Researcher: The target is a bacterial polyketide cyclase/dehydrase/lipid transport protein. Its site combines a largely hydrophobic patch of strands with neighbouring loops and a helix, and the binder is a 63-residue, three-helix minibinder.

Target sequence: MATHEARTLQISIQRSWRDVYDYASIPENLPEWASGLTSALQRSGDEWLADSPAGKLRLRFAPPNKLGVLDHWVITETGEKVYIPLRVVANGENSEVTFTLFRLPGMDDEKFTADAAWVMRDLQKLKDVLEVQLIE

Starting binder: SREEDERRLAELFARLKRIVREGGDAEEAKRLIEEVEKLAERIGFRFVRVFLHPYVRYVKANQ

Here is the predicted structure of the unmutated complex.
Amino acid sequence: MATHEARTLQISIQRSWRDVYDYASIPENLPEWASGLTSALQRSGDEWLADSPAGKLRLRFAPPNKLGVLDHWVITETGEKVYIPLRVVANGENSEVTFTLFRLPGMDDEKFTADAAWVMRDLQKLKDVLEVQLIE
Amino acid sequence: SREEDERRLAELFARLKRIVREGGDAEEAKRLIEEVEKLAERIGFRFVRVFLHPYVRYVKANQ
């Protein structure tokens, strides 16, 4: 088993890390900021079911925690698994969110760069959703 | 529109699934994969290459 090339992607969010965690740790909120889902999530035991343009998905989420762990797993109908290491930590009064992106086997630099750009668009959407809610 | 692109992606994946299930034309599968990749880049479907993996394997096995 080889180690895959990885990049750490990150974004600062002007909300406390607890606010970010409280929003992003709720599985039903995932479609509001993550691309690739075409339906709301439905709970099915320890998993969540959703639709995408590519078919049905199963999702698993890290258990509730006080460490800012937002890790989740996406499993396709054909059994492909995507591990999504997602974390939030305090950055002063606000937050830093990090996403570890792994190069898929056989992926060239152009495709890896494109995937990183899509992750950053999703992180920006998360930031936008949370920062719009600053009114109050 | 994004809705039209998402419907087209779903159609392409359904066709790919059928080709693999029925042992269909690998050259048609290759063309469909390319179209999926272009649509995914346009709308930001970031995990598209994971979803395409079984169809890429099918094409390679039948080259």
């Amino acid at each position: 088993m080889a180690t895959h090339e990885a990049r750490t992607l990150q974004i600062s969010i002007q909300r406390s890390w607890r606010d970010v965690y409280d929003y992003a740790s709720i599985p039903e909120n995932l479609p509001e900021w993550a691309s690739g889902l075409t339906s709301a999530l439905q709970r099915s035991g320890d998993e969540w079911l959703a639709d995408s343009p590519a078919g049905k998905l199963r999702l698993r989420f890290a258990p509730p925690n006080k460490l800012g762990v937002l890790d989740h797993w996406v499993i396709t109908e054909t059994g492909e698994k995507v591990y999504i290491p997602l974390r939030v930590v305090a950055n002063g009064e606000n937050s830093e969110v990090t996403f570890t992106l792994f190069r898929l086997p056989g992926m060239d630099d152009e495709k890896f760069t494109a995937d990183a750009a899509w992750v950053m668009r999703d992180l920006q959407k998360l930031k936008d959703v949370l920062e719009v809610q600053l009114i109050e | 529109s994004r809705e039209e692109d998402e419907r087209r992606l779903a159609e392409l994946f359904a066709r790919l699934k059928r080709i693999v299930r029925e042992g269909g034309d690998a050259e048609e599968a290759k063309r469909l994969i390319e179209e999926v990749e272009k649509l995914a880049e346009r709308i930001g479907f970031r995990f598209v290459r994971v979803f395409l993996h079984p169809y890429v394997r099918y094409v390679k096995a039948n080259q």

Modeller: Every structure and outcome here is a computational prediction, with no laboratory measurement behind it. Each mutant is compared with the template, meaning the best design so far. Residues belong to the binder unless I assign them to the target.

Researcher: Would Ala40→Leu likely compromise the binder's hold?

Modeller: Unlikely; the predicted hold stays about the same, and the template is unchanged. Either side chain on helix 2 only grazes target Trp118, so the extra bulk seems to find little to rest against.

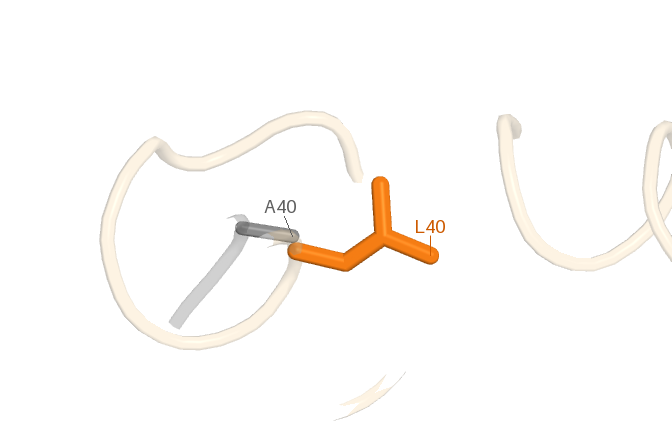
Ala40→Leu, with the old side chain gray and the new one orange; target residues, blue in close-ups, are too distant to appear here. In every panel, a dashed line is a polar contact in that particular model; the text follows the consensus of the predictions, so the two can differ.

Researcher: Up, down or flat: how does Phe13→Met + Phe45→Met affect binding?

Modeller: Up, in the prediction, and this becomes the template. Met13 on helix 1 still meets target Ala54, while Met45, in the loop before helix 3, keeps target Pro53 and Ala54 but leaves Gly36. Leu9 and Ile43 gain contacts with that same target proline-alanine pair, though Arg49 loses its salt bridge to target Asp115. Flexible methionines may fit around the pair better than rigid rings, but neither swap can be credited alone.

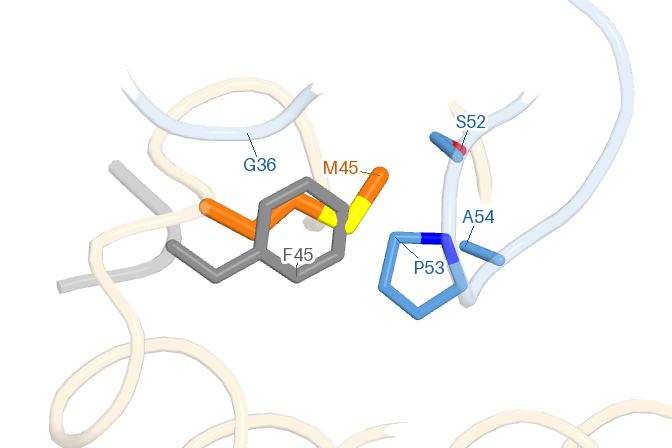
Phe45→Met with target Gly36, Pro53 and Ala54.

Researcher: Which binds more tightly, Glu37→Arg + Phe47→Ser or the template?

Modeller: The template, by a wide predicted margin; the mutant cannot be placed reliably. In the template, Glu37 on helix 2 forms a salt bridge with target Lys111, and Phe47 on helix 3 lies against target Val74 and Ile84. Reversing the charge and trading a hydrophobic ring for a small polar group could each hurt.

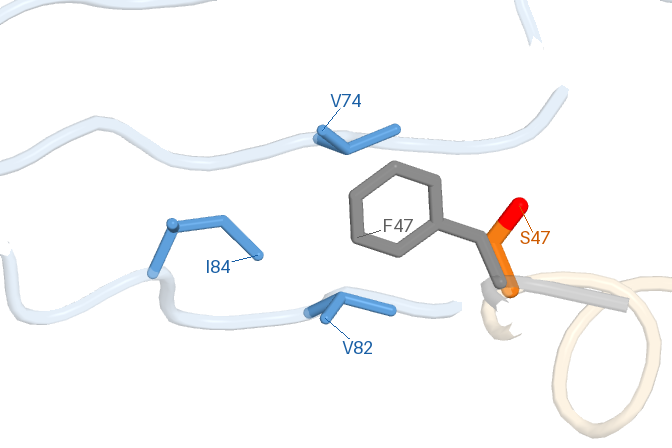
Phe47→Ser with target Val74, Val82 and Ile84.

Researcher: Is Ile43→Leu + Val50→Arg likely to weaken the hold?

Modeller: Yes, the modelled hold is far weaker. Ile43 on helix 2 touches target Pro53, whereas leucine finds no lasting partner. Val50 on helix 3 sits against target Thr76, Glu80 and Val82. Arginine keeps only the last, reaching instead to target Leu104 and hydrogen-bonding to the backbone of target Phe102. Its charge may suit that greasy patch poorly, though both swaps could contribute.

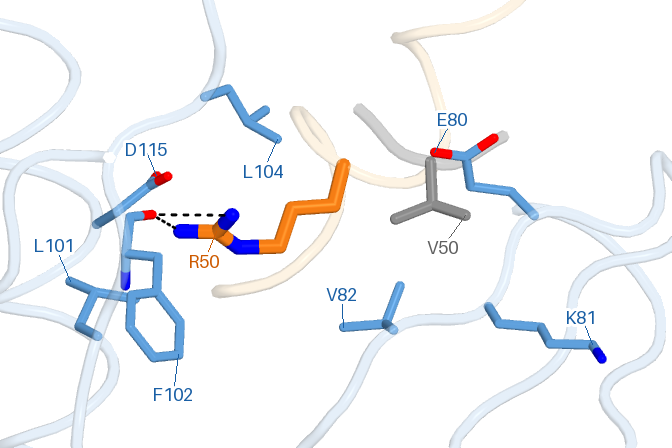
Val50→Arg with target Glu80, Val82, Phe102 and Leu104.

Researcher: Does Glu6→Leu send binding up, down or flat?

Modeller: Down, as computed. Both side chains on helix 1 touch target Pro53, while Glu37 loses its packing with target Lys111 and Pro54 leaves target Thr78. The local contact doesn't explain the decline.

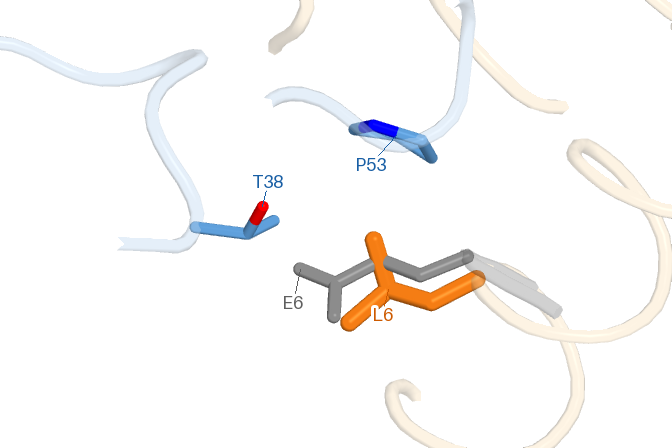
Glu6→Leu with target Thr38 and Pro53.

Researcher: Between Met13→Arg + Ile43→Met and the template, which holds tighter?

Modeller: The template is predicted to, by far, and the mutant has no dependable placement. Met13 and Ile43 normally cover target Ala54 and Pro53, respectively. A charge beside those nonpolar residues is a plausible problem, but its effect cannot be separated from the second swap.

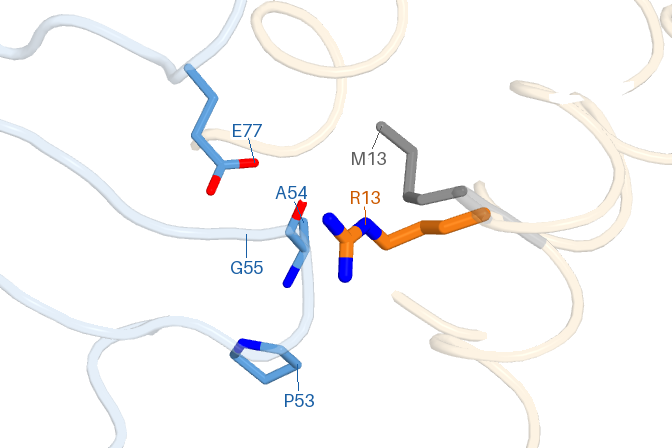
Met13→Arg with target Pro53, Ala54 and Glu77.

Researcher: Would His53→Phe + Arg57→Met loosen the grip?

Modeller: Probably not; the expected grip is about the same, so the template stays. These helix 3 positions give up a hydrogen bond and a salt bridge to target Glu80, but Phe53 still leans on it and Pro54 joins in. Those polar links may be worth little in water, or the packing may compensate.

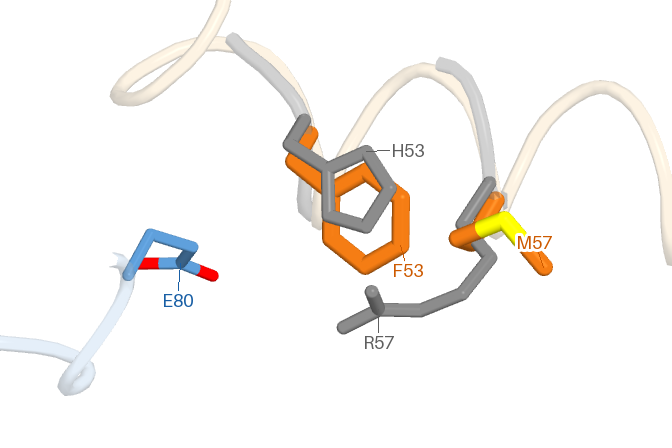
His53→Phe + Arg57→Met with target Glu80.

Researcher: Up, down or flat for Ile43→Trp + Phe51→Asn?

Modeller: Sharply down in the prediction, with no trustworthy bound arrangement. Phe51 on helix 3 normally fills a spot lined by target Ala54, Gly55, Leu57 and Thr76. Asparagine offers much less hydrophobic surface, and tryptophan might crowd target Pro53; either could be responsible.

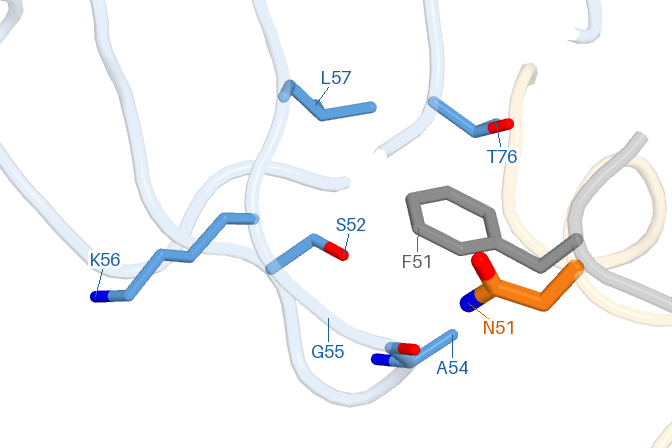
Phe51→Asn, overlaid on the template's pose, with target Ala54, Leu57 and Thr76.

Researcher: Compare Leu9→Tyr + Val50→Ala with the template: which binds better?

Modeller: The template has much stronger predicted binding, and where the mutant would sit is uncertain. Leu9 on helix 1 fits against target Pro53 and Ala54, where tyrosine may be too large. Alanine, meanwhile, may be too short to replace valine against the target's strands.

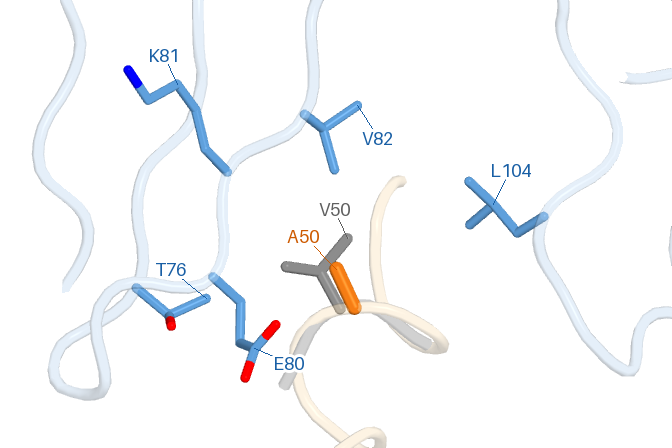
Val50→Ala, overlaid on the template's pose, with target Thr76, Glu80 and Val82.

Researcher: Would Glu6→Ser + Phe47→Ala compromise the hold?

Modeller: Yes, it is expected to weaken. Ser6 still touches target Pro53, but Ala47 loses the ring's contacts with target Val74 and Ile84. An unfilled hydrophobic patch is a reasonable explanation, although replacing Glu6 with leucine also hurts, so the serine may share the blame.

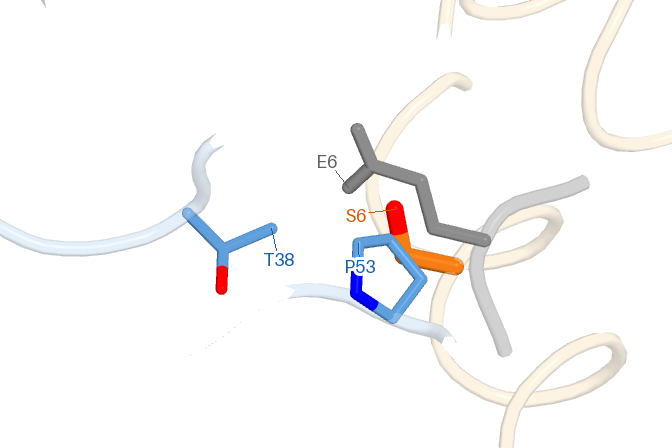
Glu6→Ser with target Thr38 and Pro53.

Researcher: Is binding up, down or flat with Val50→Leu + Phe51→Ile?

Modeller: Flat, as modelled, so neither swap is kept. Leu50 retains valine's partners and adds target Lys81. Ile51 leaves target Gly55 but keeps target Ala54, Leu57 and Thr76. Together, these positions seem to tolerate reshaping when both stay hydrophobic.

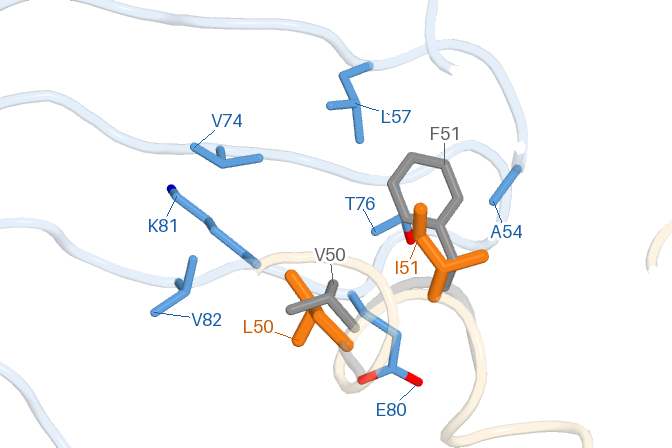
Val50→Leu + Phe51→Ile with target Ala54, Leu57, Thr76 and Val82.

Researcher: Which is tighter, Arg42→Lys + Phe47→Tyr or the template?

Modeller: Neither; they look equivalent in the prediction, and the template stands. Position 42 on helix 2 stays positive and only brushes target Trp118. Tyr47 keeps target Ile84 and trades target Val74 for Val82, suggesting that either aromatic ring can cover this patch.

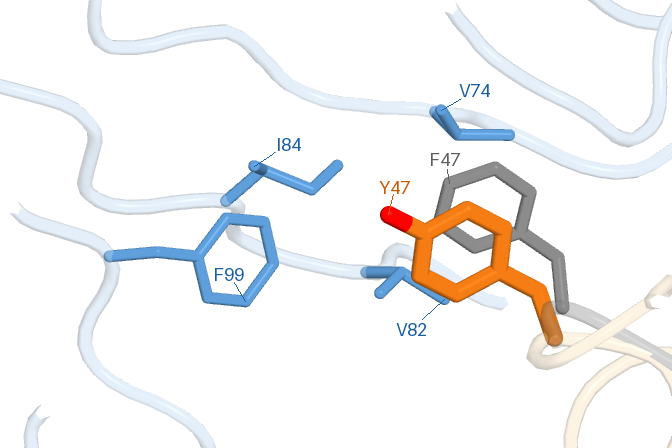
Phe47→Tyr with target Val74, Val82, Ile84 and Phe99.

Researcher: Is the hold likely to suffer with Arg2→Val + Leu9→Lys?

Modeller: Yes, severely, according to the prediction, which settles on no reliable complex. Arg2 on helix 1 has no consistent target partner, whereas Leu9 covers target Pro53 and Ala54. That makes a charged lysine at this nonpolar contact the likelier cause, though it isn't isolated.

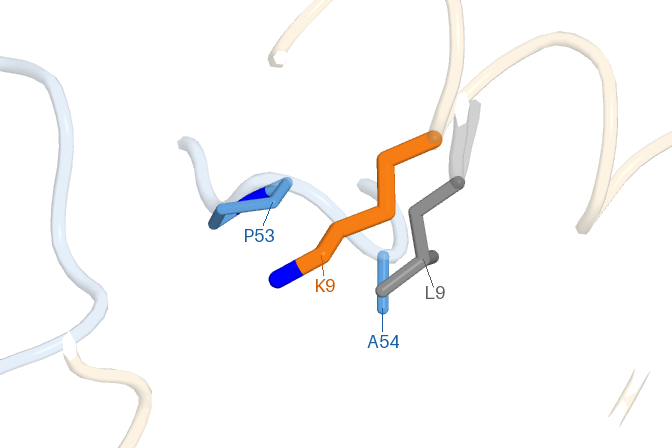
Leu9→Lys with target Pro53 and Ala54.

Researcher: What about Arg49→Tyr + Phe51→Ile: up, down or flat?

Modeller: Predicted binding goes up, and this is the new template. Arg49 on helix 3 hydrogen-bonds to the backbone of target Gly106 but sits near the like charge of target Lys111. Tyr49 instead rests against that lysine and target Met107. Ile51 keeps target Ala54, Leu57 and Thr76, and Arg46 gains a salt bridge to target Asp115. Replacing repulsion with packing may help, but the gain belongs to the pair.

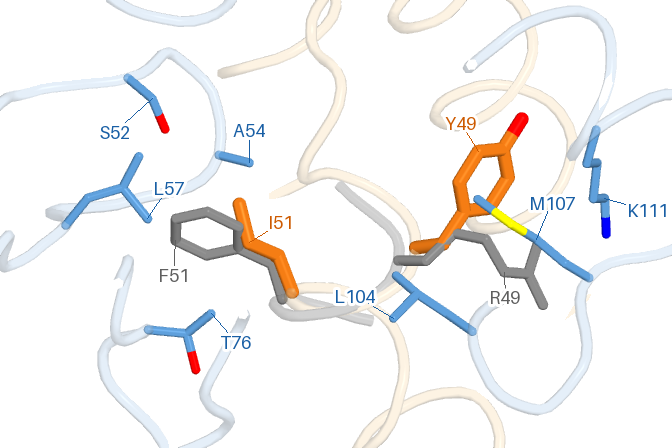
Arg49→Tyr + Phe51→Ile with target Ala54, Leu57, Thr76, Met107 and Lys111.

Researcher: Would Gly44→Lys + Tyr49→Arg weaken the grip?

Modeller: Yes, the computed grip weakens. Gly44 in the loop only skims the target, while lysine reaches target Trp118 and makes a backbone hydrogen bond with target Gly36. Arg49 keeps tyrosine's partners and forms a salt bridge with target Asp115, as Arg46 switches to target Asp122. Losing glycine's backbone freedom or tyrosine's ring may outweigh these additions; the contacts don't settle it.

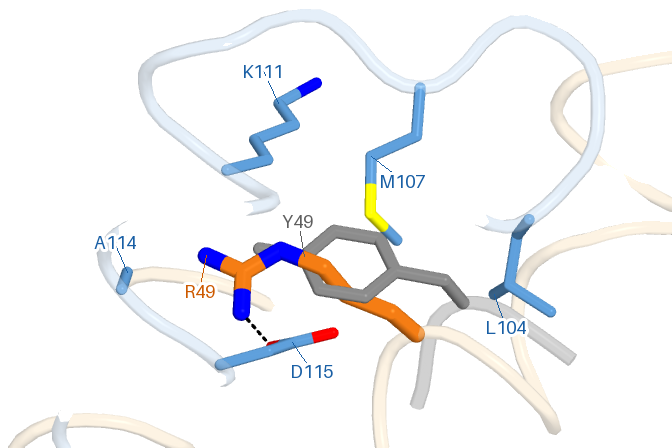
Tyr49→Arg with target Met107, Lys111 and Asp115.

Researcher: Set Val56→Arg against the template: which binds more tightly?

Modeller: The mutant is predicted to, and it becomes the template. Val56 on helix 3 has no stable contact, while arginine just reaches target Pro105 and Gly106. Elsewhere, Met45 trades target Ala54 for Thr38, and Arg46 trades target Trp118 for Leu104. So faint a touch hardly explains the gain, which may be indirect.

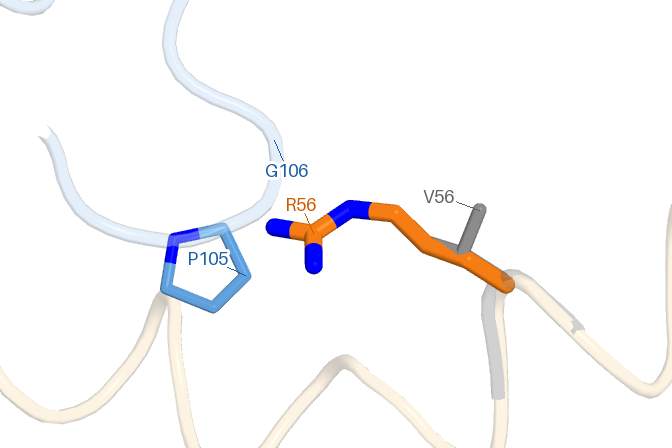
Val56→Arg with target Pro105 and Gly106.

Researcher: Up, down or flat with Tyr49→Asp?

Modeller: Far down, in the prediction. Aspartate still touches target Met107 and even forms a salt bridge with target Lys111, but the ring's packing against that lysine is gone, and Arg56 now lies near its positive charge. The ion pair apparently cannot repay the lost surface and the cost of stripping water from a carboxylate.

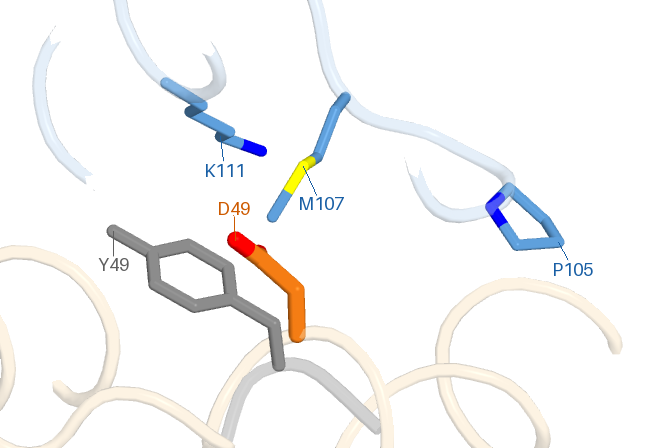
Tyr49→Asp with target Pro105, Met107 and Lys111.

Researcher: Which design ranks best overall?

Modeller: The one carrying Phe13→Met + Phe45→Met + Arg49→Tyr + Phe51→Ile + Val56→Arg. Its predicted binding is far better than the starting binder's, and its interface is modelled with confidence.

Its sequence: SREEDERRLAELMARLKRIVREGGDAEEAKRLIEEVEKLAERIGMRFVYVILHPYRRYVKANQ

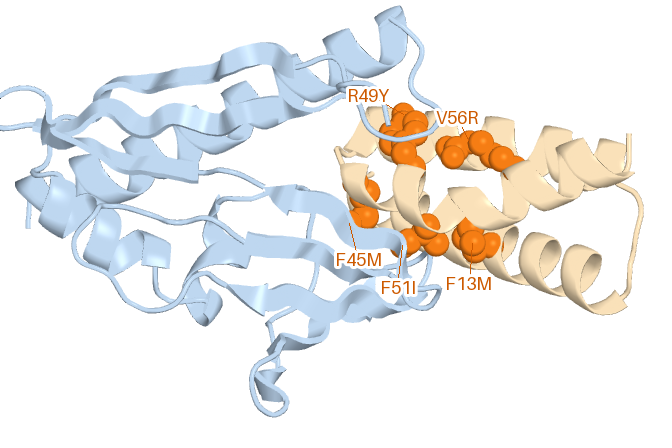
The whole final complex, with the target pale blue, the binder pale orange and side chains that differ from the start as orange spheres.

Researcher: What does this target want from a binder?

Modeller: The predictions favor a hydrophobic face on helix 3 against the target's strands: phenylalanine or tyrosine at 47, valine or leucine at 50, and isoleucine or phenylalanine at 51. They also favor nonpolar cover for target Pro53 and Ala54, supplied by Leu9, Met13 and Met45, and tyrosine at 49 against target Met107 and Lys111. Around that core, single swaps support glutamate at 6 and arginine at 56, while Glu37 and Arg46 form modelled salt bridges with target Lys111 and Asp115, respectively.

They disfavor aspartate at 49 and leucine at 6. Mutants with positive charge at 9, 13, 37 or 50, or small side chains at 47, 50 or 51, also fare poorly, though that evidence comes from paired swaps. Overall, the predictions favor preserving hydrophobic packing over trading it for an extra salt bridge or hydrogen bond.